Q: The target is an Hpt domain-containing protein from unclassified Lachnospiraceae, possibly just one domain of it.

Target sequence: MTLREFYDKNGSLDSMMATIPSEAAILRLLGMLTKDETLEELKNAVEANDAPLAFRAAHTLKGTLMNLQITGVQKKASDVTEALRNASSVDEAAMLLPILEEDYHDMMEDLKELLASSAS

Starting nanobody, numbered sequentially: QVQLVESGGGLVQAGGSLRLSCGASGTPVSRLIMGWYRQASGKQRELVASILRDGSTRYADSVKGRFTISRDNAKNTVYLQMNSLKPEDTAVYYCKAILRLRRGLPHYWGQGTQVTVSS

Backbone model:
Amino acid sequence: MTLREFYDKNGSLDSMMATIPSEAAILRLLGMLTKDETLEELKNAVEANDAPLAFRAAHTLKGTLMNLQITGVQKKASDVTEALRNASSVDEAAMLLPILEEDYHDMMEDLKELLASSAS
Amino acid sequence: QVQLVESGGGLVQAGGSLRLSCGASGTPVSRLIMGWYRQASGKQRELVASILRDGSTRYADSVKGRFTISRDNAKNTVYLQMNSLKPEDTAVYYCKAILRLRRGLPHYWGQGTQVTVSS
């Protein structure tokens, strides 16, 4: 999988290149995403019914995906963020979270394939 | 242990109606957060409709005004009434429940039921 193929499926390479005009730099930033724990923090906060903590995790995840121009998954993170904004419980977000998790997992599988191809 | 069984899927002409049923066992449906998801071939799964424990409902924009989620506590069942069906509504439809415990938030899925809308 090439960087172009990854972004054709998951976002916008042109938008990412407009901000960071270096494929090597983009690949390093994407590599950092494989170590990101924000989705796990979001899942844990939702399980604990901690809406303020869940909101902060969802908002952080949305921002990270936006900065990397991973627009498909970013939209799902935004939906979860809005369900948690000033929420008294996590219940609505808990219904949206499986959709975000599936999309994030699919993107992460593509990313791992991209990075494996780039490391050889 | 909560179990969910969907029924009511099938083949229908465009403009027609179907009612999906999701029978729950293991706990009263009034204690569950429940919803319907769908996945069309080659597409990502989407949340179609949900009903929260207080009875409030949520709908995807694509189905607002055409689909209605409801809950029958006596039959321990959640329904999705689908009216004015379109070919774009063709998908496998999944019932889902979330049970809030004092510790934990277990998720339960049904097996899925196919809805096919022919033009």
């Amino acid at each position: 999988m090439t960087l172009r193929e990854f972004y054709d499926k998951n976002g916008s390479l042109d938008s990412m290149m407009a901000t960071i005009p270096s494929e090597a730099a983009i690949l390093r930033l994407l590599g950092m995403l494989t170590k990101d724990e924000t989705l796990e923090e979001l899942k844990n906060a939702v399980e604990a019914n901690d809406a303020p903590l869940a909101f902060r995790a969802a908002h952080t995840l949305k921002g990270t995906l936006m900065n990397l121009q991973i627009t498909g998954v970013q939209k799902k993170a935004s939906d979860v963020t809005e369900a948690l904004r000033n929420a008294s419980s996590v219940d609505e977000a808990a219904m949206l979270l499986p959709i975000l998790e599936e999309d994030y997992h699919d993107m992460m599988e593509d990313l791992k394939e991209l990075l494996a191809s780039s490391a050889s | 242990q909560v179990q969910l069984v969907e029924s009511g899927g099938g083949l229908v002409q465009a403009g027609g109606s179907l009612r999906l049923s999701c029978g729950a066992s293991g706990t009263p449906v009034s204690r569950l957060i429940m919803g319907w998801y769908r996945q069309a071939s080659g597409k990502q799964r989407e949340l179609v409709a949900s009903i929260l424990r207080d009875g409030s409902t949520r709908y995807a924009d694509s189905v607002k005004g055409r689909f209605t989620i409801s809950r029958d506590n006596a039959k321990n069942t959640v329904y999705l009434q689908m009216n004015s069906l379109k070919p774009e509504d063709t998908a496998v439809y999944y019932c889902k429940a979330i049970l809030r415990l004092r510790r934990g938030l277990p998720h339960y899925w049904g097996q899925g039921t196919q809805v096919t809308v022919s033009s």

A: All structures and binding changes here come from computer prediction, and none is a laboratory measurement.

Q: The first trial makes Arg53Leu, Arg58Phe, Gly104Leu and Leu105Asp in the nanobody. The CDR2 arginines form salt bridges with target Asp91 and Glu92, respectively. In CDR3, Gly104 grazes target Glu47, and Leu105 grazes target Val46, Glu47 and Ala94. What happens?

A: The variant scores far below the start, with no reliable pose. Removing two salt bridges and adding a negative charge probably suits this acidic surface poorly, though the four effects cannot be separated.

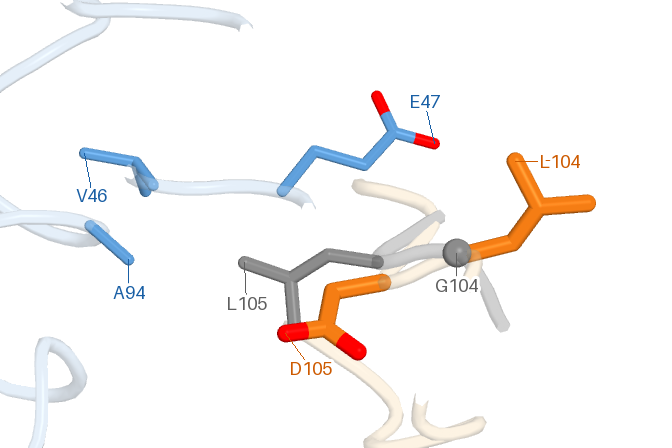
Leu105Asp and Gly104Leu overlaid on the earlier pose near target Val46, Glu47 and Ala94, with old side chains gray, new ones orange and target residues blue. Throughout, dashed lines are the polar contacts of just the one model drawn; the text goes by what most predictions agree on, which may be fewer bonds.

Q: What about Ile33Pro alone? This CDR1 isoleucine rests against target Asp91 and Met95.

A: It is predicted to bind far more tightly and becomes the best design so far. Pro33 keeps only the Met95 contact, and the pose shifts. Nanobody Leu52 now meets target Asp91, while nanobody His107 lies against target Pro98 and hydrogen-bonds to target Glu101. Nanobody Arg100 loses its salt bridge to Asp91. The compact ring may let the nanobody settle more favorably around Met95.

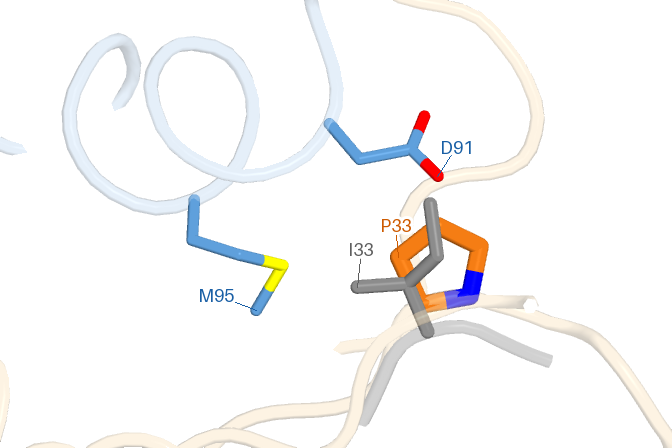
Ile33Pro beside target Asp91 and Met95.

Q: Next come Pro33Phe and Leu105Ile. Pro33 sits on target Met95, and Leu105 now just brushes target Glu101.

A: The pair is predicted to be strongly deleterious, and no trustworthy pose emerges. Phenylalanine may be too bulky beside Met95, but its effect is not isolated.

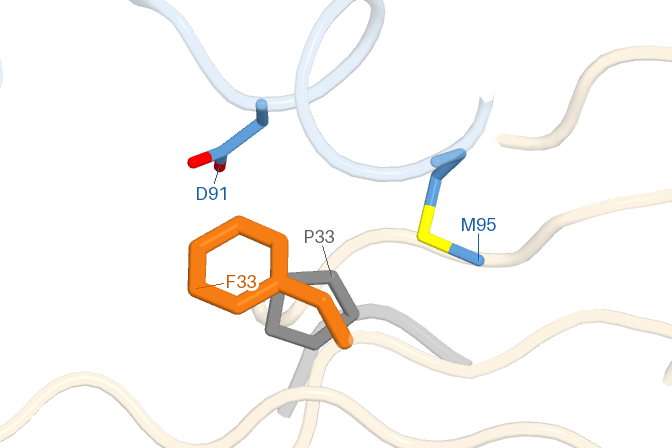
Pro33Phe overlaid on the earlier pose near target Asp91 and Met95.

Q: And Leu105Ile with Ser50Asn? Ser50, in CDR2, also touches target Met95, while Leu105 has that faint contact with target Glu101.

A: This scores below the best design so far. Asn50 still touches Met95, Ile105 reaches target Pro98, and nanobody Arg100 regains its bridge to target Asp91. However, nanobody His107 loses its Pro98 contact and its hydrogen bond to Glu101, which may outweigh the gains.

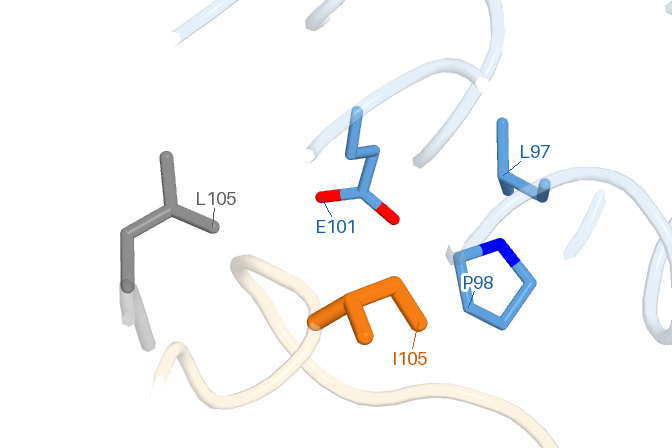
Leu105Ile near target Leu97, Pro98 and Glu101, with the old binder overlaid on the new pose.

Q: How do Pro33Glu, Ser50Gly, Ile98Ala and Arg100Tyr fare? Pro33 and Ser50 contact target Met95. In CDR3, Ile98 covers target Ala94 and Met95, and Arg100 pairs with target Glu47.

A: They are predicted to destabilize the complex greatly. The pose shifts, and although Tyr100 hydrogen-bonds to target Asp91, Glu33 puts a like charge beside that aspartate. Gly50 hardly reaches Met95, Ala98 has no lasting contact, and framework Tyr37 no longer presses against Met95. Repulsion and a thinner cover over the methionine are plausible causes.

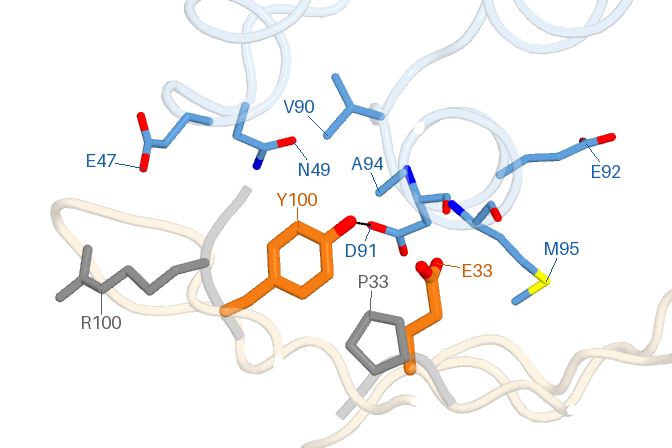
Pro33Glu and Arg100Tyr with target residues including Glu47, Asp91 and Met95.

Q: The next trial combines Leu52Tyr, Lys96Asn, Arg100Leu and Leu101Arg. Leu52 touches target Asp91, Lys96 lies on target Pro98, and Arg100 bridges to target Glu47. Leu101 contacts target Val46 and bonds to Glu47 through its backbone.

A: Predicted binding is much worse. Tyr52 spreads over target Asp91, Glu92 and Met95, but the three new CDR3 residues only skim the target. Nanobody His107 also lets go of target Glu101, and nanobody Tyr37 loses its packing against Met95. The tyrosine's wider reach apparently cannot offset those losses.

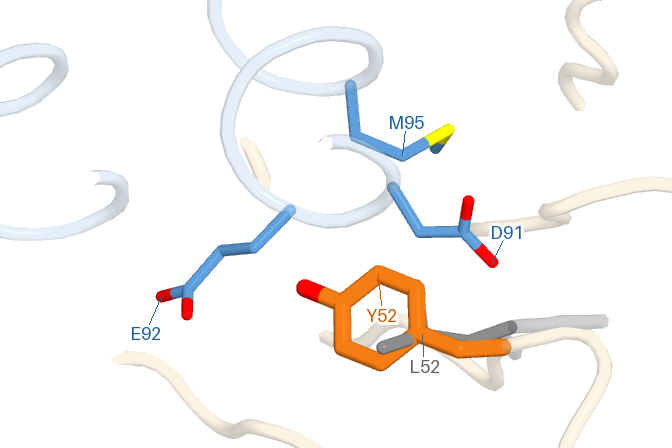
Leu52Tyr beside target Asp91, Glu92 and Met95.

Q: What does Ser50Phe do alone, given the serine's contact with target Met95?

A: It is predicted to be neutral and is not kept. Phe50 touches target Glu92 and Met95, but nanobody Leu47 loses target Met95 and Leu96, and nanobody Arg58 stops packing against Glu92. The ring seems merely to take over its neighbors' contacts.

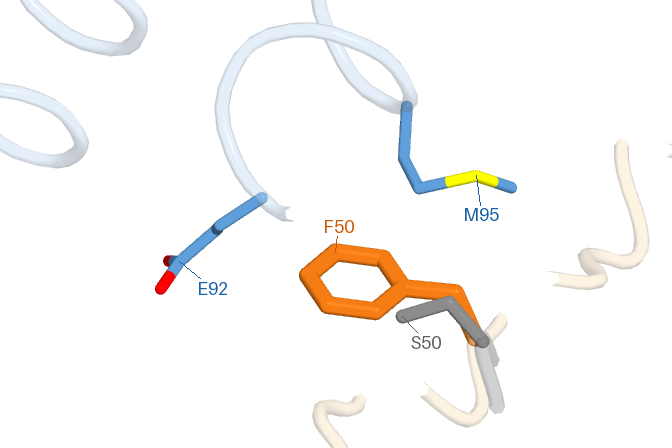
Ser50Phe beside target Glu92 and Met95.

Q: Now take Pro33Val and His107Thr. Pro33 rests on target Met95, while His107 contacts target Pro98 and hydrogen-bonds to target Glu101.

A: The variant is predicted to bind far more weakly. In a shifted pose, Val33 touches target Asp91 and Met95, and Thr107 holds nothing steadily. Nanobody Lys96 moves from Pro98 to Met95, and framework Trp109 loses a hydrogen bond to target Glu102. Threonine may be too short here, or valine may undo the seating that proline allows.

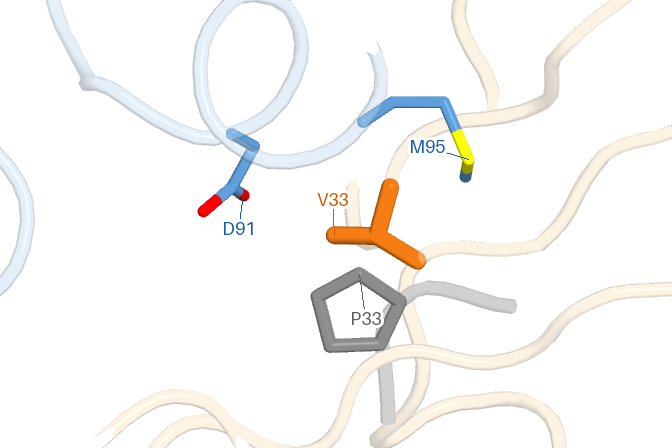
Pro33Val beside target Asp91 and Met95.

Q: What of Pro33Trp, Ser50Met, Arg53Tyr and Leu105Thr? The old residues at 33 and 50 touch target Met95, Arg53 bridges to target Asp91, and Leu105 brushes target Glu101.

A: That set scores far below the best design so far and yields no dependable pose. Crowding around Met95 and the missing positive charge near Asp91 could both contribute.

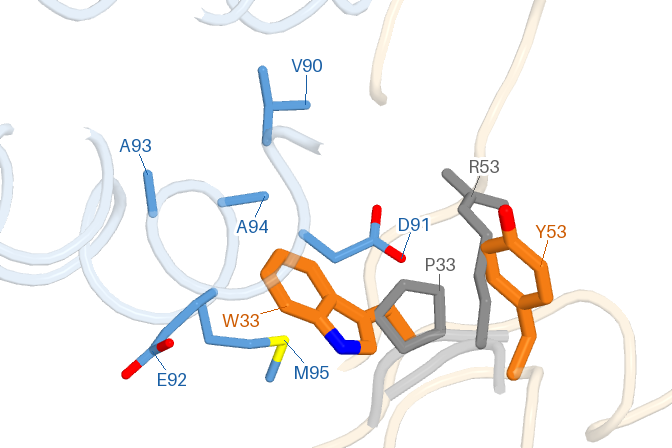
Pro33Trp and Arg53Tyr overlaid on the earlier pose near target Val90 through Met95.

Q: Suppose Pro33Ile is paired with Leu105Phe, changing the residues that touch target Met95 and graze target Glu101.

A: The prediction is much weaker binding, without a credible pose. This sequence differs from the start only by Phe105, and the start does have a defined interface. That suggests the aromatic ring is poorly tolerated, beyond the cost of giving up proline.

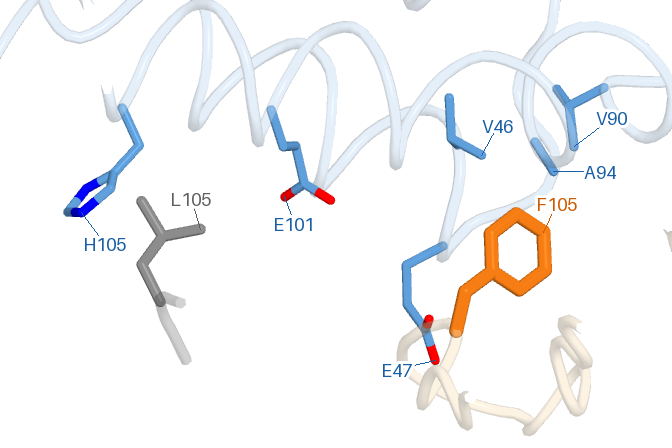
Leu105Phe overlaid on the earlier pose, with target residues including Val46, Glu47, Ala94 and Glu101.

Q: How about Arg100Ser and Gly104Thr? Arg100 has its salt bridge to target Glu47, and Gly104 makes no consistent contact.

A: Together they are predicted to be beneficial, so both join Pro33 in the best design so far. Ser100 has no stable partner, and Thr104 only grazes target Lys43 and Glu47. These contacts do not explain the gain, although they suggest the salt bridge is dispensable.

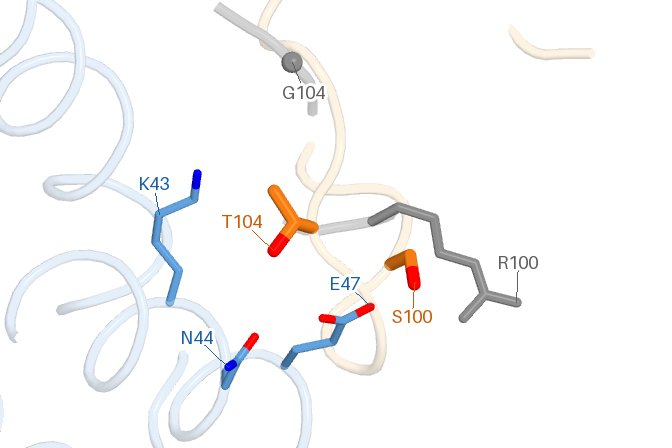
Arg100Ser and Gly104Thr near target Lys43, Asn44 and Glu47.

Q: From there come Pro33Phe, Ile98Val, Thr104Pro and Leu105Ile. Pro33 now touches target Asp91 and Met95, and Ile98 covers target Ala94 and Met95. Thr104 skims target Lys43 and Glu47, while Leu105 has no regular partner.

A: These are predicted to destabilize the complex severely, leaving the pose uncertain. The result echoes the earlier trial containing Phe33 and Ile105, so that pair is a likely contributor.

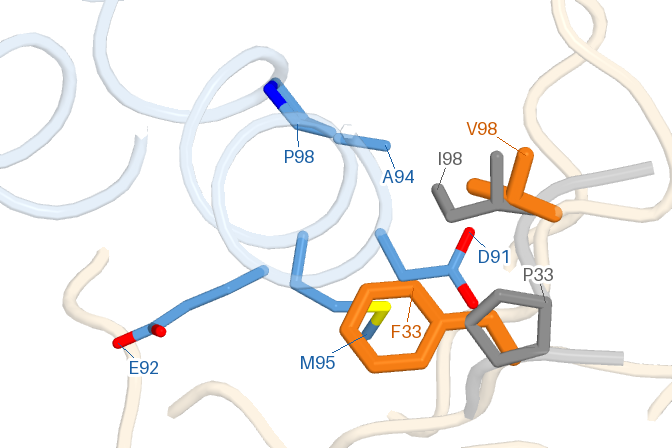
Pro33Phe and Ile98Val overlaid on the earlier pose, with target residues including Asp91, Ala94 and Met95.

Q: Another trial makes Gly35Ile, Arg53Asn, Arg103Lys and Thr104Tyr. Gly35 in CDR1 lightly touches target Met95, and Arg53 pairs with target Asp91. Arg103's backbone bonds to target Glu47, and Thr104 skims target Lys43 and Glu47.

A: The variant is predicted to bind much worse, and no convincing pose is found. Isoleucine may fill room that Met95 needs, and asparagine cannot form the salt bridge, but neither explanation is tested alone.

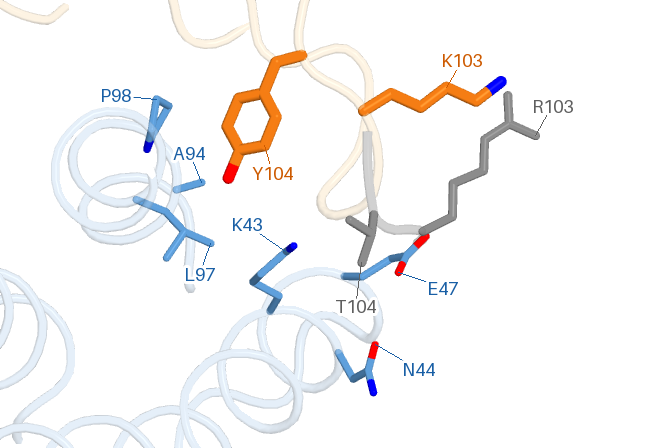
Thr104Tyr and Arg103Lys overlaid on the earlier pose, with target residues including Lys43, Asn44 and Glu47.

Q: And Arg103Ser alone, at the residue whose backbone bonds to target Glu47?

A: It scores about level with the best design so far and is not carried forward. Ser103 makes no persistent contact, so both the arginine and that hydrogen bond appear to add little.

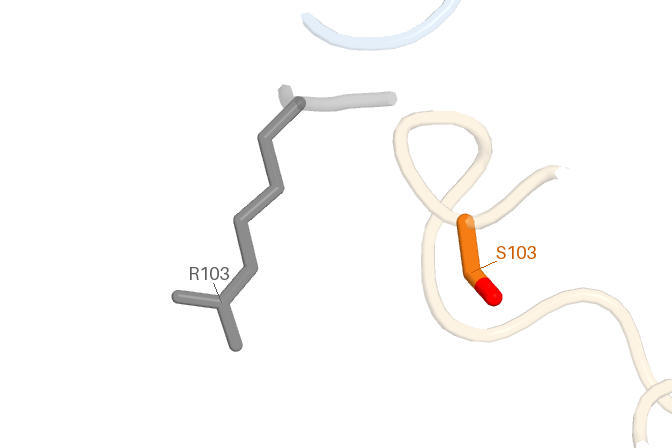
Arg103Ser, with the old binder overlaid on the new pose and no target residue close enough to draw.

Q: What follows from Pro33Ser, Ile98Thr, Arg102Pro and Thr104Arg? Pro33 contacts target Asp91 and Met95, and Ile98 contacts target Ala94 and Met95. Arg102 lies against target Glu47 with a backbone-to-backbone hydrogen bond, and Thr104 skims target Lys43 and Glu47.

A: This scores above the best design so far and replaces it. Thr98 stays on Met95, Ser33 and Arg104 touch the target only lightly, and Pro102 has no steady contact. As the pose shifts, nanobody Lys96 hydrogen-bonds to the backbone of target Ala94, while nanobody Ser100 and the Leu101 backbone bond to target Asn49. Nanobody Trp109 loses its bond to target Glu102. The gain may come from reseating CDR3, though no single replacement can be credited.

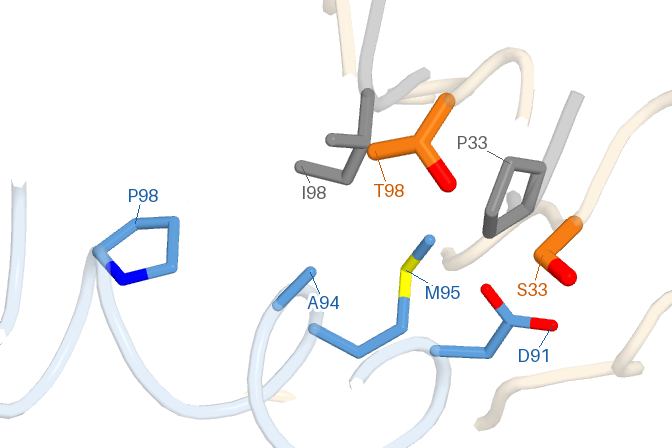
Ile98Thr and Pro33Ser near target Asp91, Ala94, Met95 and Pro98.

Q: What about Arg104Gln, where the arginine brushes target Glu47, Ala48 and Asn49?

A: Predicted binding is essentially unchanged, and Arg104 stays. Glutamine brushes the same three residues, so the positive charge seems unimportant here.

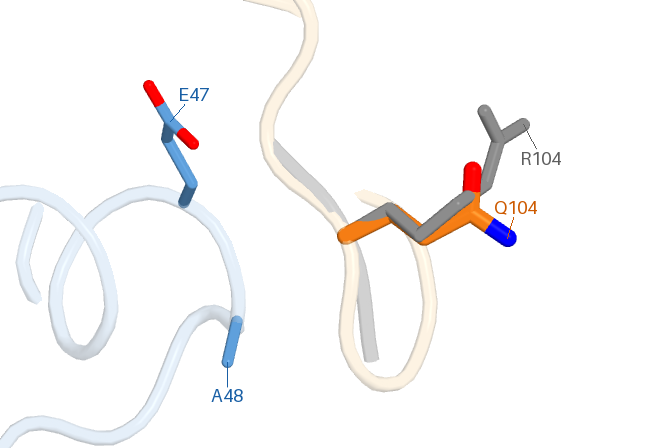
Arg104Gln near target Glu47 and Ala48.

Q: Which design is best overall?

A: It carries Ile33Ser, Ile98Thr, Arg100Ser, Arg102Pro and Gly104Arg relative to the start. It is predicted to bind far better, with a confidently modelled interface.

Final sequence: QVQLVESGGGLVQAGGSLRLSCGASGTPVSRLSMGWYRQASGKQRELVASILRDGSTRYADSVKGRFTISRDNAKNTVYLQMNSLKPEDTAVYYCKATLSLPRRLPHYWGQGTQVTVSS

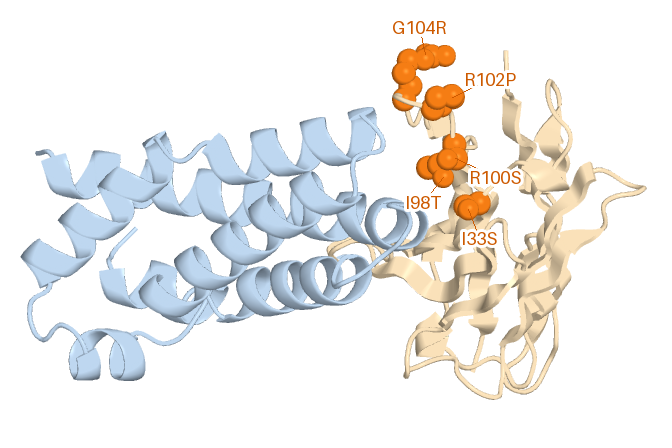
The final complex, with the target pale blue, the binder pale orange and side chains that differ from the start as orange spheres.

Q: What does this target want from a binder?

A: The predictions favor a snug, largely nonpolar cradle for target Met95 and nearby Leu96, Pro98 and Ile99. Nanobody Tyr37, Leu47, Ser50, Thr98 and Trp109 supply it, with Tyr37 and Lys96 also hydrogen-bonding to the target's backbone. Position 33 does best with compact proline or serine.

Around that core, the favored design answers acidic residues with positive or polar side chains: nanobody Arg45 meets target Glu102, Arg58 meets target Glu92, and Gln44 meets target Asp103. In CDR3, nanobody Ser100 and the Leu101 backbone bond to target Asn49, while Leu105 nestles among target Val46, Glu47, Asn49 and Val90. Nanobody positions 50, 103 and 104 tolerate some variation.

The predictions disfavor bulky residues at nanobody position 33, negative charge beside target Asp91, and replacing nanobody Arg53 or Leu105. Those warnings rest mostly on combined replacements, so the share of each remains uncertain.